# Mutating a minibinder against a YcfA family protein

The target is a bacterial YcfA family protein.

Target sequence: MKLPLLTGRQVLATLSRLGFIEIHRKGSHVKMKHPDGRVIVFPFHDPVDRYTLKGALQDAGIPIADFLKEIK

Starting minibinder: SELDDLIIDANKSMSKVAAENPEFDKVLKSIGSEPGLTSLEKFKKYKEAIKKLPGASSEPVKKQLEKLEKVIEAEES

Here is the predicted structure of the unmutated complex.
């Protein structure tokens, strides 16, 4: 697994750099939508579970490599 | 990080502006779908597009412009 441990804010910021826009939150989960129609939902935890994050990225069609490049 | 905080803040504000302004929502979809743009290039394009909206003088849009400027400055430094 190549994903580091990230806070919910770090995940949110990284997805924002990839063009995703937060549209709402339900409980502890954040839903973001990309202008091209892709949607991701992830738990806003500190840290975000790496297995859960990998699954969320894959379900949203976000290549892991693209996500990793935007972690600052 | 401070950059992360600025981007998150701009993202929330952008969502509100897009919800209130169908013309900006169209621009967001167009710019967001352009291949090969860096996040900095996208933010600069969003800023210029918001300046041209009919209601660009409203407080929510002025605040969004301020947030985009902060992100752009932070990314360029």
């Amino acid at each position: 697994m190549k994903l580091p441990l990230l806070t919910g804010r770090q995940v949110l910021a990284t997805l924002s750099r990839l063009g995703f826009i937060e549209i709402h939150r339900k409980g502890s989960h954040v839903k973001m939508k990309h202008p091209d129609g892709r949607v991701i939902v992830f738990p806003f935890h500190d840290p975000v579970d790496r297995y859960t994050l990998k699954g969320a990225l894959q379900d949203a069609g976000i290549p892991i490599a693209d996500f990793l490049k935007e972690i600052k | 990080s401070e950059l992360d905080d600025l981007i998150i803040d701009a993202n929330k504000s952008m969502s509100k502006v897009a919800a209130e302004n169908p013309e900006f929502d169209k621009v967001l979809k167009s710019i967001g779908s352009e291949p090969g743009l860096t996040s900095l290039e996208k933010f600069k394009k969003y800023k210029e597009a918001i300046k041209k909206l009919p209601g660009a003088s409203s407080e929510p849009v002025k605040k969004q412009l301020e947030k985009l400027e902060k992100v752009i400055e932070a990314e360029e430094s």

All structures and binding effects described here come from computation, and none was measured.

## 1. I7->T + N21->D + L65->I

The binder's I7, in helix 1, rested against the target's S16 and R17, while its N21 (a loop) and L65 (helix 4) made no lasting target contact. This variant was predicted to bind better than the start and became the incumbent.

T7 hydrogen-bonded to the target's R17, and binder L3 settled against target K72. The binder's K12 no longer sat near the like-charged target R25, though its S15 lost a hydrogen bond and its K29 lost some packing. D21 and I65 stayed off the interface. A hydroxyl may suit this polar edge, but none of the mutations was tested alone.

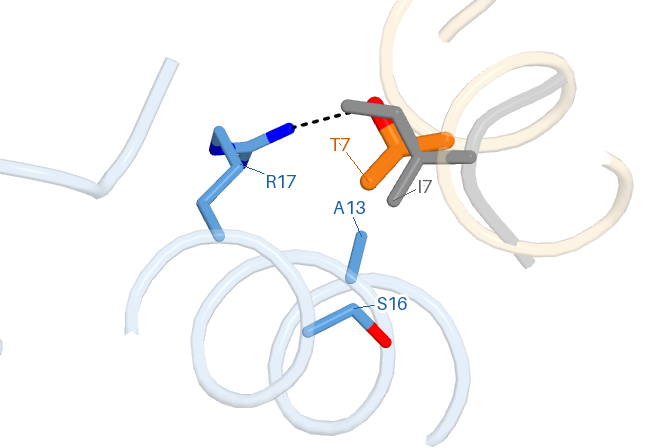
I7->T beside target A13, S16 and R17, with the old side chain gray, the new one orange and target residues blue. The close-ups each come from a single predicted structure, whose polar contacts are dashed; only those that persist from model to model count as bonds in the text.

## 2. N11->Y

The binder's N11, in helix 1, lay against target S16 and hydrogen-bonded to it and to the backbone of target F20. Tyrosine was predicted to impair binding severely.

The variant had no reliable docked position. A small amide can both donate and accept hydrogen bonds at close range, and a bulky ring probably could not reproduce that fit.

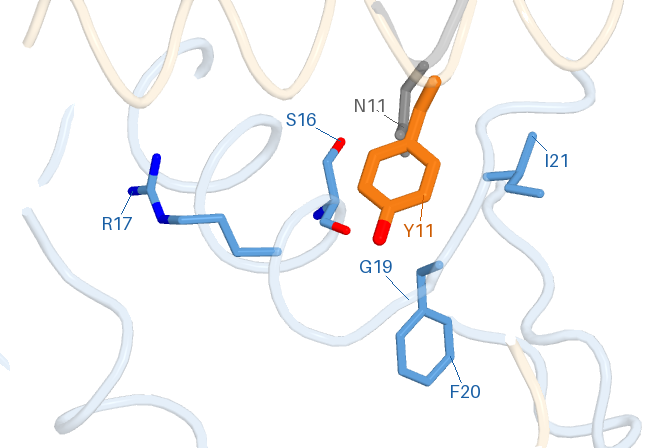
N11->Y laid onto the incumbent's pose, near target S16, F20 and I21.

## 3. D4->A

In helix 1, binder D4 leaned on target A13 and formed a salt bridge with target R17. Alanine made a much poorer predicted binder.

A4 only grazed A13. The binder's E75 paired with R17 instead, and its N11 traded the hydrogen bond to the target's F20 backbone for one to the S16 backbone. The substitute salt bridge apparently could not make up for removing the aspartate.

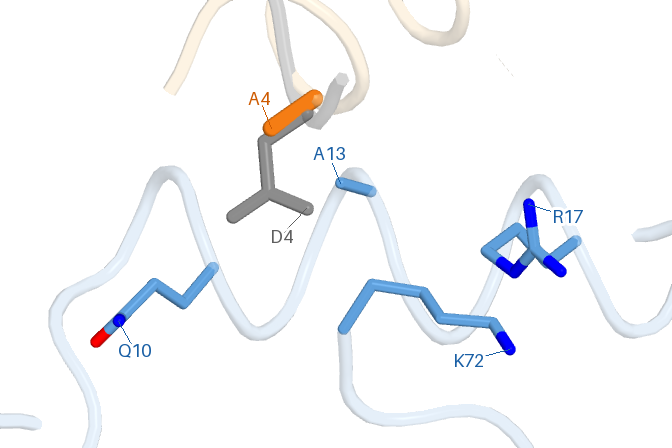
D4->A with target Q10, A13, R17 and K72.

## 4. S15->M + G32->Y + S39->D

Binder S15 (helix 1) brushed target I21 and E22, and binder G32 (helix 2) brushed target H34 and P35. The binder's S39 (helix 3) sat against target R17 and hydrogen-bonded to target E70. The calculation strongly disfavored the combination.

No dependable pose emerged. An aspartate near E70 could be repelled, and the larger methionine and tyrosine could crowd the surface, but these possibilities were not separated.

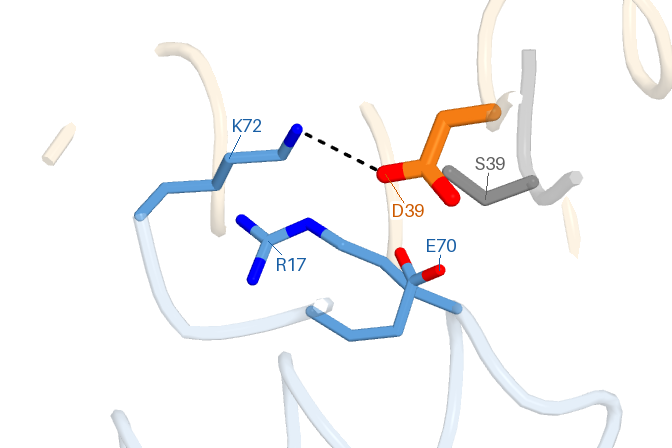
S39->D with target R17, E70 and K72.

## 5. D4->T

Threonine replaced the binder aspartate that touched target A13 and paired with target R17. This variant was predicted to bind far more weakly.

T4 lay against the target's R9 and A13 but formed no salt bridge, and binder K12 again approached the positive target R25. A neutral hydroxyl seems a poor stand-in for a carboxylate here.

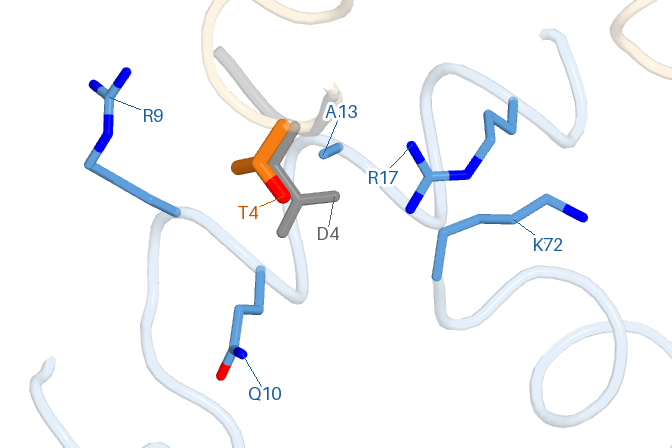
D4->T with target R9, A13 and R17.

## 6. L3->Y + I8->W + T38->N

In helix 1, binder L3 contacted target K72, and binder I8 nestled among target R9, L12 and A13. The binder's loop residue T38 skimmed target E70. Together the mutations were predicted to bind much worse.

The complex could not be modelled with confidence. Tryptophan may be too large for the patch that isoleucine filled, although either companion mutation could have contributed.

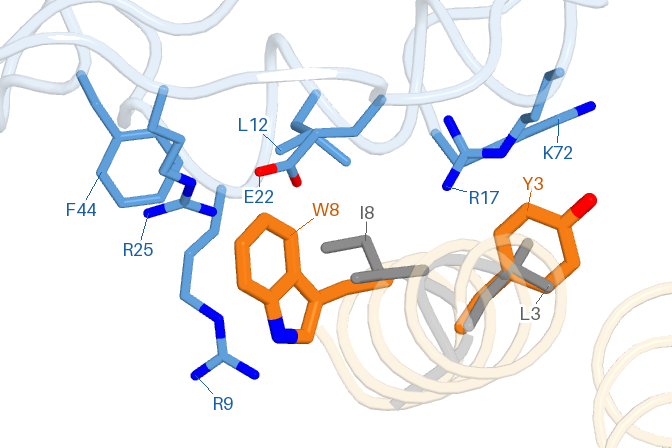
I8->W and L3->Y with target R9, L12, R17 and K72.

## 7. D4->V

Valine, branched like threonine but nonpolar, took the place of binder D4 beside target A13 and R17. It was heavily disfavored by the calculation.

V4 made contact with the target's R9 and A13. Binder S15 regained its hydrogen bond to the target's E22 backbone, and binder E75 paired with R17. As with threonine, extra packing did not appear to repay the loss of the aspartate's salt bridge.

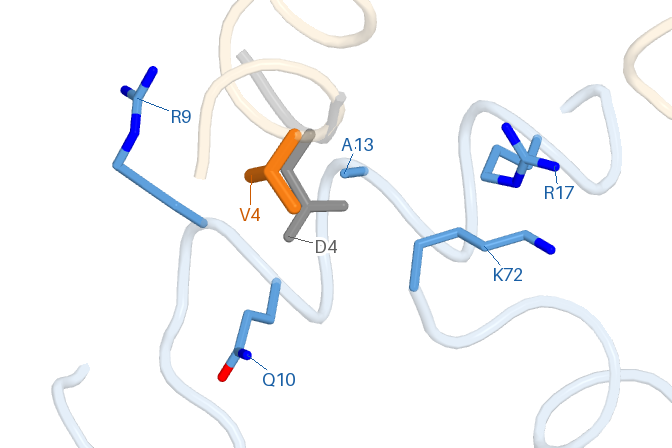
D4->V with target R9, A13 and R17.

## 8. D4->E + T38->K + K42->E

Binder D4 held the salt bridge to target R17, and binder T38 lightly touched target E70. The binder's K42, in helix 3, had only glancing contact with target R17, L18, G19 and H34. The result was a far poorer predicted binder.

Its placement on the target was uncertain. The mutations lengthened one acid, added a positive charge and reversed another, so the cause could not be assigned from this variant.

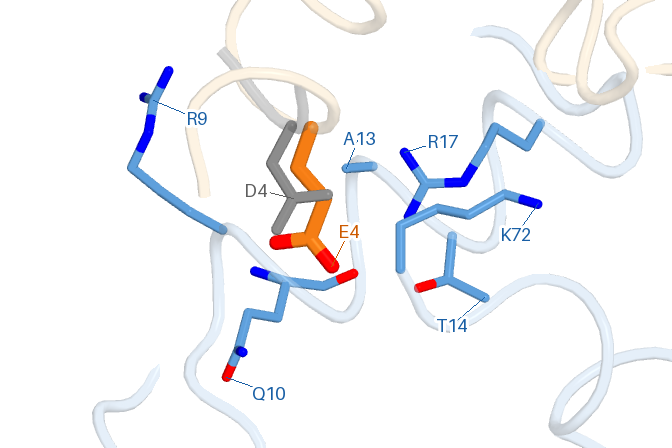
D4->E laid onto the incumbent's pose, near target A13 and R17.

## 9. L3->R

The binder's L3, near the start of helix 1, lay alongside target K72. Arginine was predicted to bind worse.

R3 no longer rested on K72 and made a backbone hydrogen bond with target R17, while binder E75 formed salt bridges to both. Leucine may be the better neighbor because it can cover the nonpolar stem of a lysine without adding charge to an already positive patch.

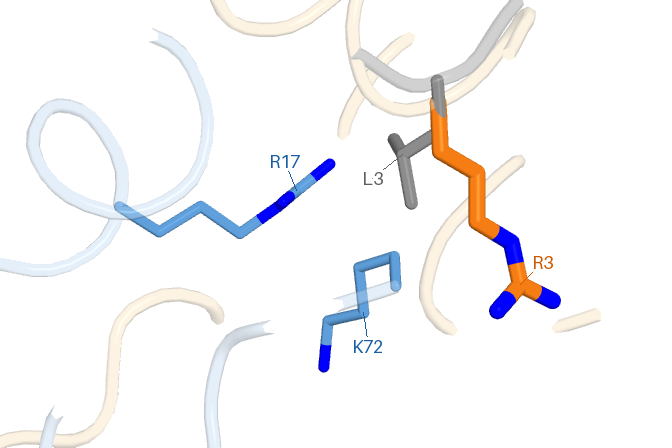
L3->R with target R17 and K72.

## 10. S39->W + K42->V + E75->Y

Binder S39 touched target R17 and hydrogen-bonded to target E70. The binder's K42 skirted the target's R17 to G19 and H34, and its E75 (helix 4) grazed target R17 and K72. These mutations were predicted to impair binding greatly.

No trustworthy pose was found. All three exchanged a polar side chain for a more hydrophobic one, which may not suit this charged surface, and tryptophan might also lack room.

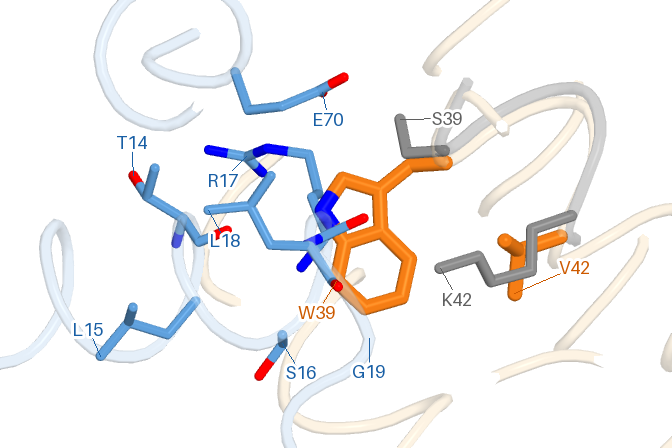
S39->W and K42->V laid onto the incumbent's pose, near target R17, L18, G19 and E70.

## 11. K42->R

Binder K42 made only faint contact with target R17, L18, G19 and H34. With arginine there, the design was predicted to bind more tightly, and it became the incumbent.

R42 hydrogen-bonded to the backbone of target S16 and R17. These lie near the end of a target helix, where carbonyl oxygens often lack partners. Arginine keeps lysine's charge but reaches farther and spreads its donors across a flat group, which probably let it engage that backbone.

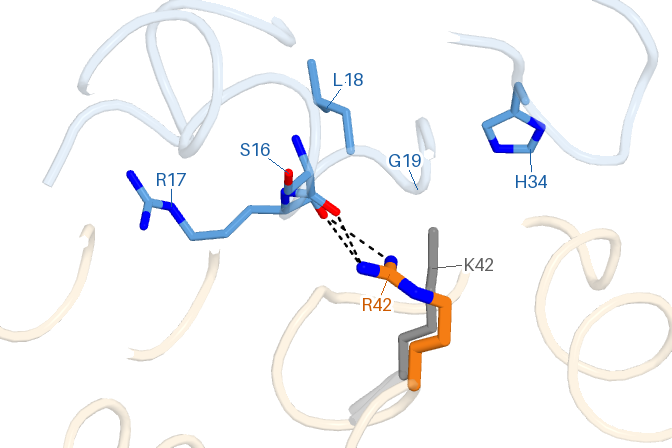
K42->R with target S16, R17, L18, G19 and H34.

## 12. D4->W + I8->M + S33->V

Binder D4 and I8 together covered target R9, L12, A13 and R17, while binder S33 (helix 2) just reached target P35. The calculation disfavored this variant by a wide margin.

It yielded no convincing complex. Losing the aspartate could be enough to explain that, given the earlier single mutations, so little can be concluded about M8 or V33.

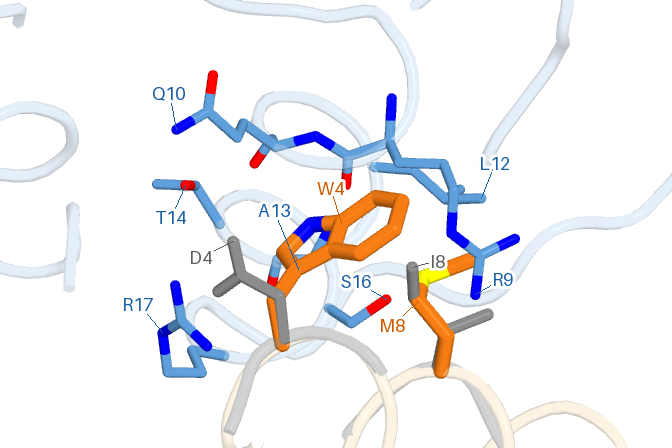
D4->W and I8->M laid onto the incumbent's pose, near target R9, L12, A13 and R17.

## 13. D4->E + D5->Y + S15->T

The binder's D4 and D5 formed salt bridges with target R17 and R9, respectively, and its S15 brushed target I21 and E22. Predicted binding was much worse.

The docking was unreliable. Tyrosine removed the charge facing R9 while glutamate altered the reach toward R17, so both pairings may have suffered.

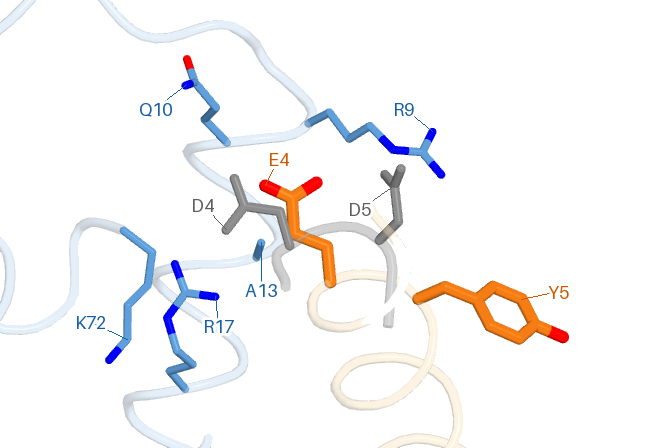
D4->E and D5->Y with target R9, A13 and R17.

## 14. T7->D + K29->L + R42->K

In this incumbent, binder T7 touched target A13, S16 and R17 only lightly, as binder K29 (helix 2) did target P35. Binder R42 hydrogen-bonded to the target's S16 and R17 backbone. The variant was predicted to bind far more weakly.

No pose was well supported. Returning to lysine presumably gave up the arginine's gain, but earlier designs docked with K42, suggesting that D7, L29 or both added to the loss.

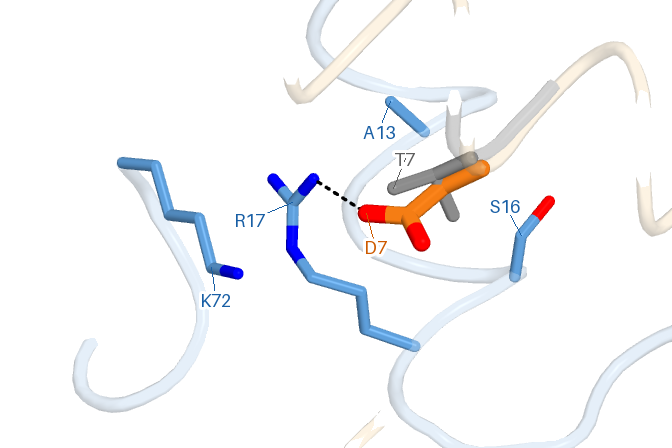
T7->D with target A13, S16, R17 and K72.

## 15. D4->E

On its own, this mutation kept the charge of binder D4, the partner of target A13 and R17, and lengthened it by one methylene group. It was predicted to impair binding sharply.

E4 still touched A13 but lost the salt bridge, and binder E75 paired with R17 instead. Taken with alanine, threonine and valine, this suggests that the position needs both a negative charge and aspartate's short reach.

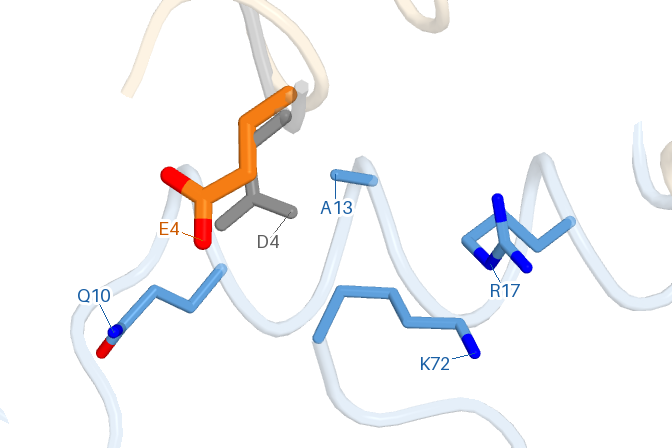
D4->E with target Q10, A13, R17 and K72.

## 16. I8->V + L28->A + R42->G

Binder I8 sat against target R9, L12 and A13, binder L28 (helix 2) against target I21, and binder R42 bonded to the target's S16 and R17 backbone. Shrinking all three gave a much poorer predicted binder.

The model could not place it confidently. Reduced hydrophobic contact, missing hydrogen bonds and a helix-loosening glycine are all plausible contributors.

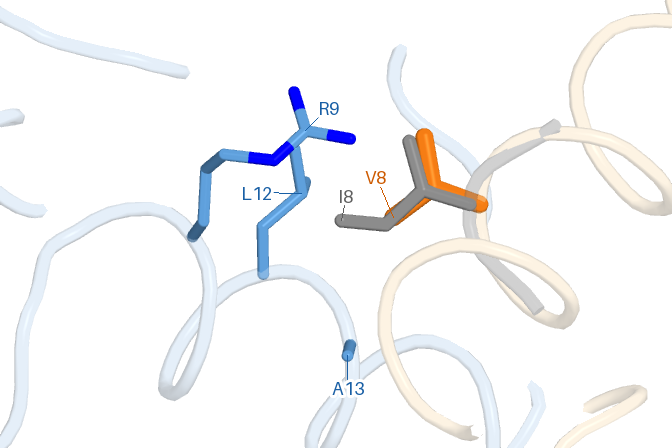
I8->V laid onto the incumbent's pose, near target R9, L12 and A13.

## 17. R42->Q

Glutamine, polar but neutral, replaced the binder arginine that hydrogen-bonded to the backbone of target S16 and R17. The variant was predicted to bind far worse.

Q42 lost those bonds and merely grazed target G19. Since lysine had also missed them, arginine's length and donor geometry probably matter more than polarity or charge alone.

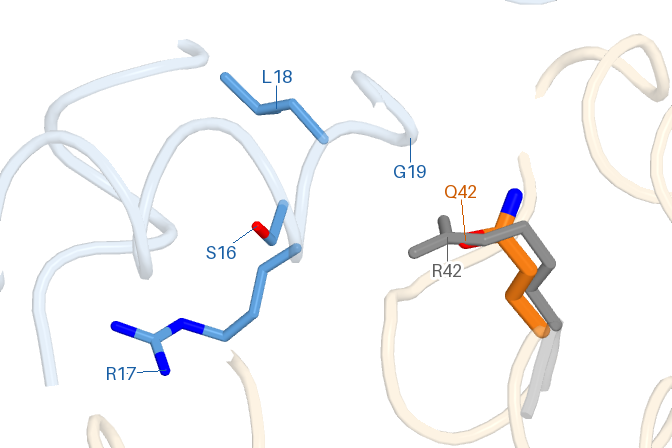
R42->Q with target S16, R17, L18 and G19.

## The final design

The best design was variant 11, carrying I7->T + N21->D + K42->R + L65->I. It was predicted to bind far better than the start, with a confidently modelled interface.

Final sequence: SELDDLTIDANKSMSKVAAEDPEFDKVLKSIGSEPGLTSLERFKKYKEAIKKLPGASSEPVKKQIEKLEKVIEAEES

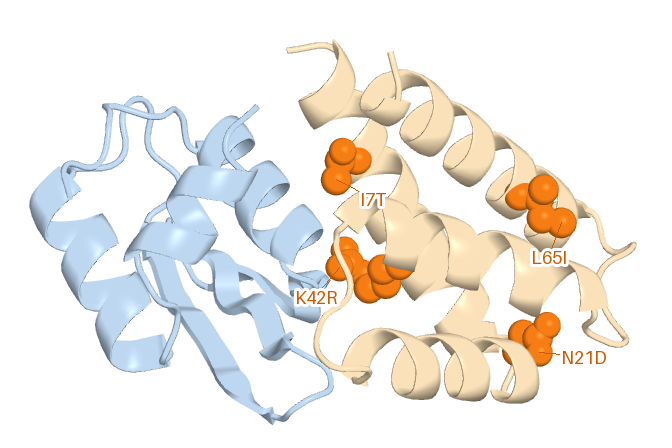
The final complex, with the target pale blue, the binder pale orange and the side chains that differ from the start as orange spheres.

## What this target wants

The predictions favor a binder that surrounds the target helix bearing R9, A13, S16 and R17. Single mutations give the clearest guidance: aspartate at binder position 4 to pair with target R17, arginine at 42 to reach the target's S16 and R17 backbone, and a compact asparagine at 11 to bond with target S16 and the F20 backbone. At binder position 3, leucine was favored over arginine beside target K72.

The rest of the modelled interface uses the binder's acidic D5 against target R9, aliphatic I8 against target R9, L12 and A13, hydrophobic L28 against target I21, and small S39 against target R17. These were changed only in combinations, so their individual needs are less certain.

The calculations argue against replacing binder D4, even with glutamate, against tyrosine at 11, and against shortening R42. Every variant that introduced an aromatic ring was also strongly disfavored, though most carried other mutations too.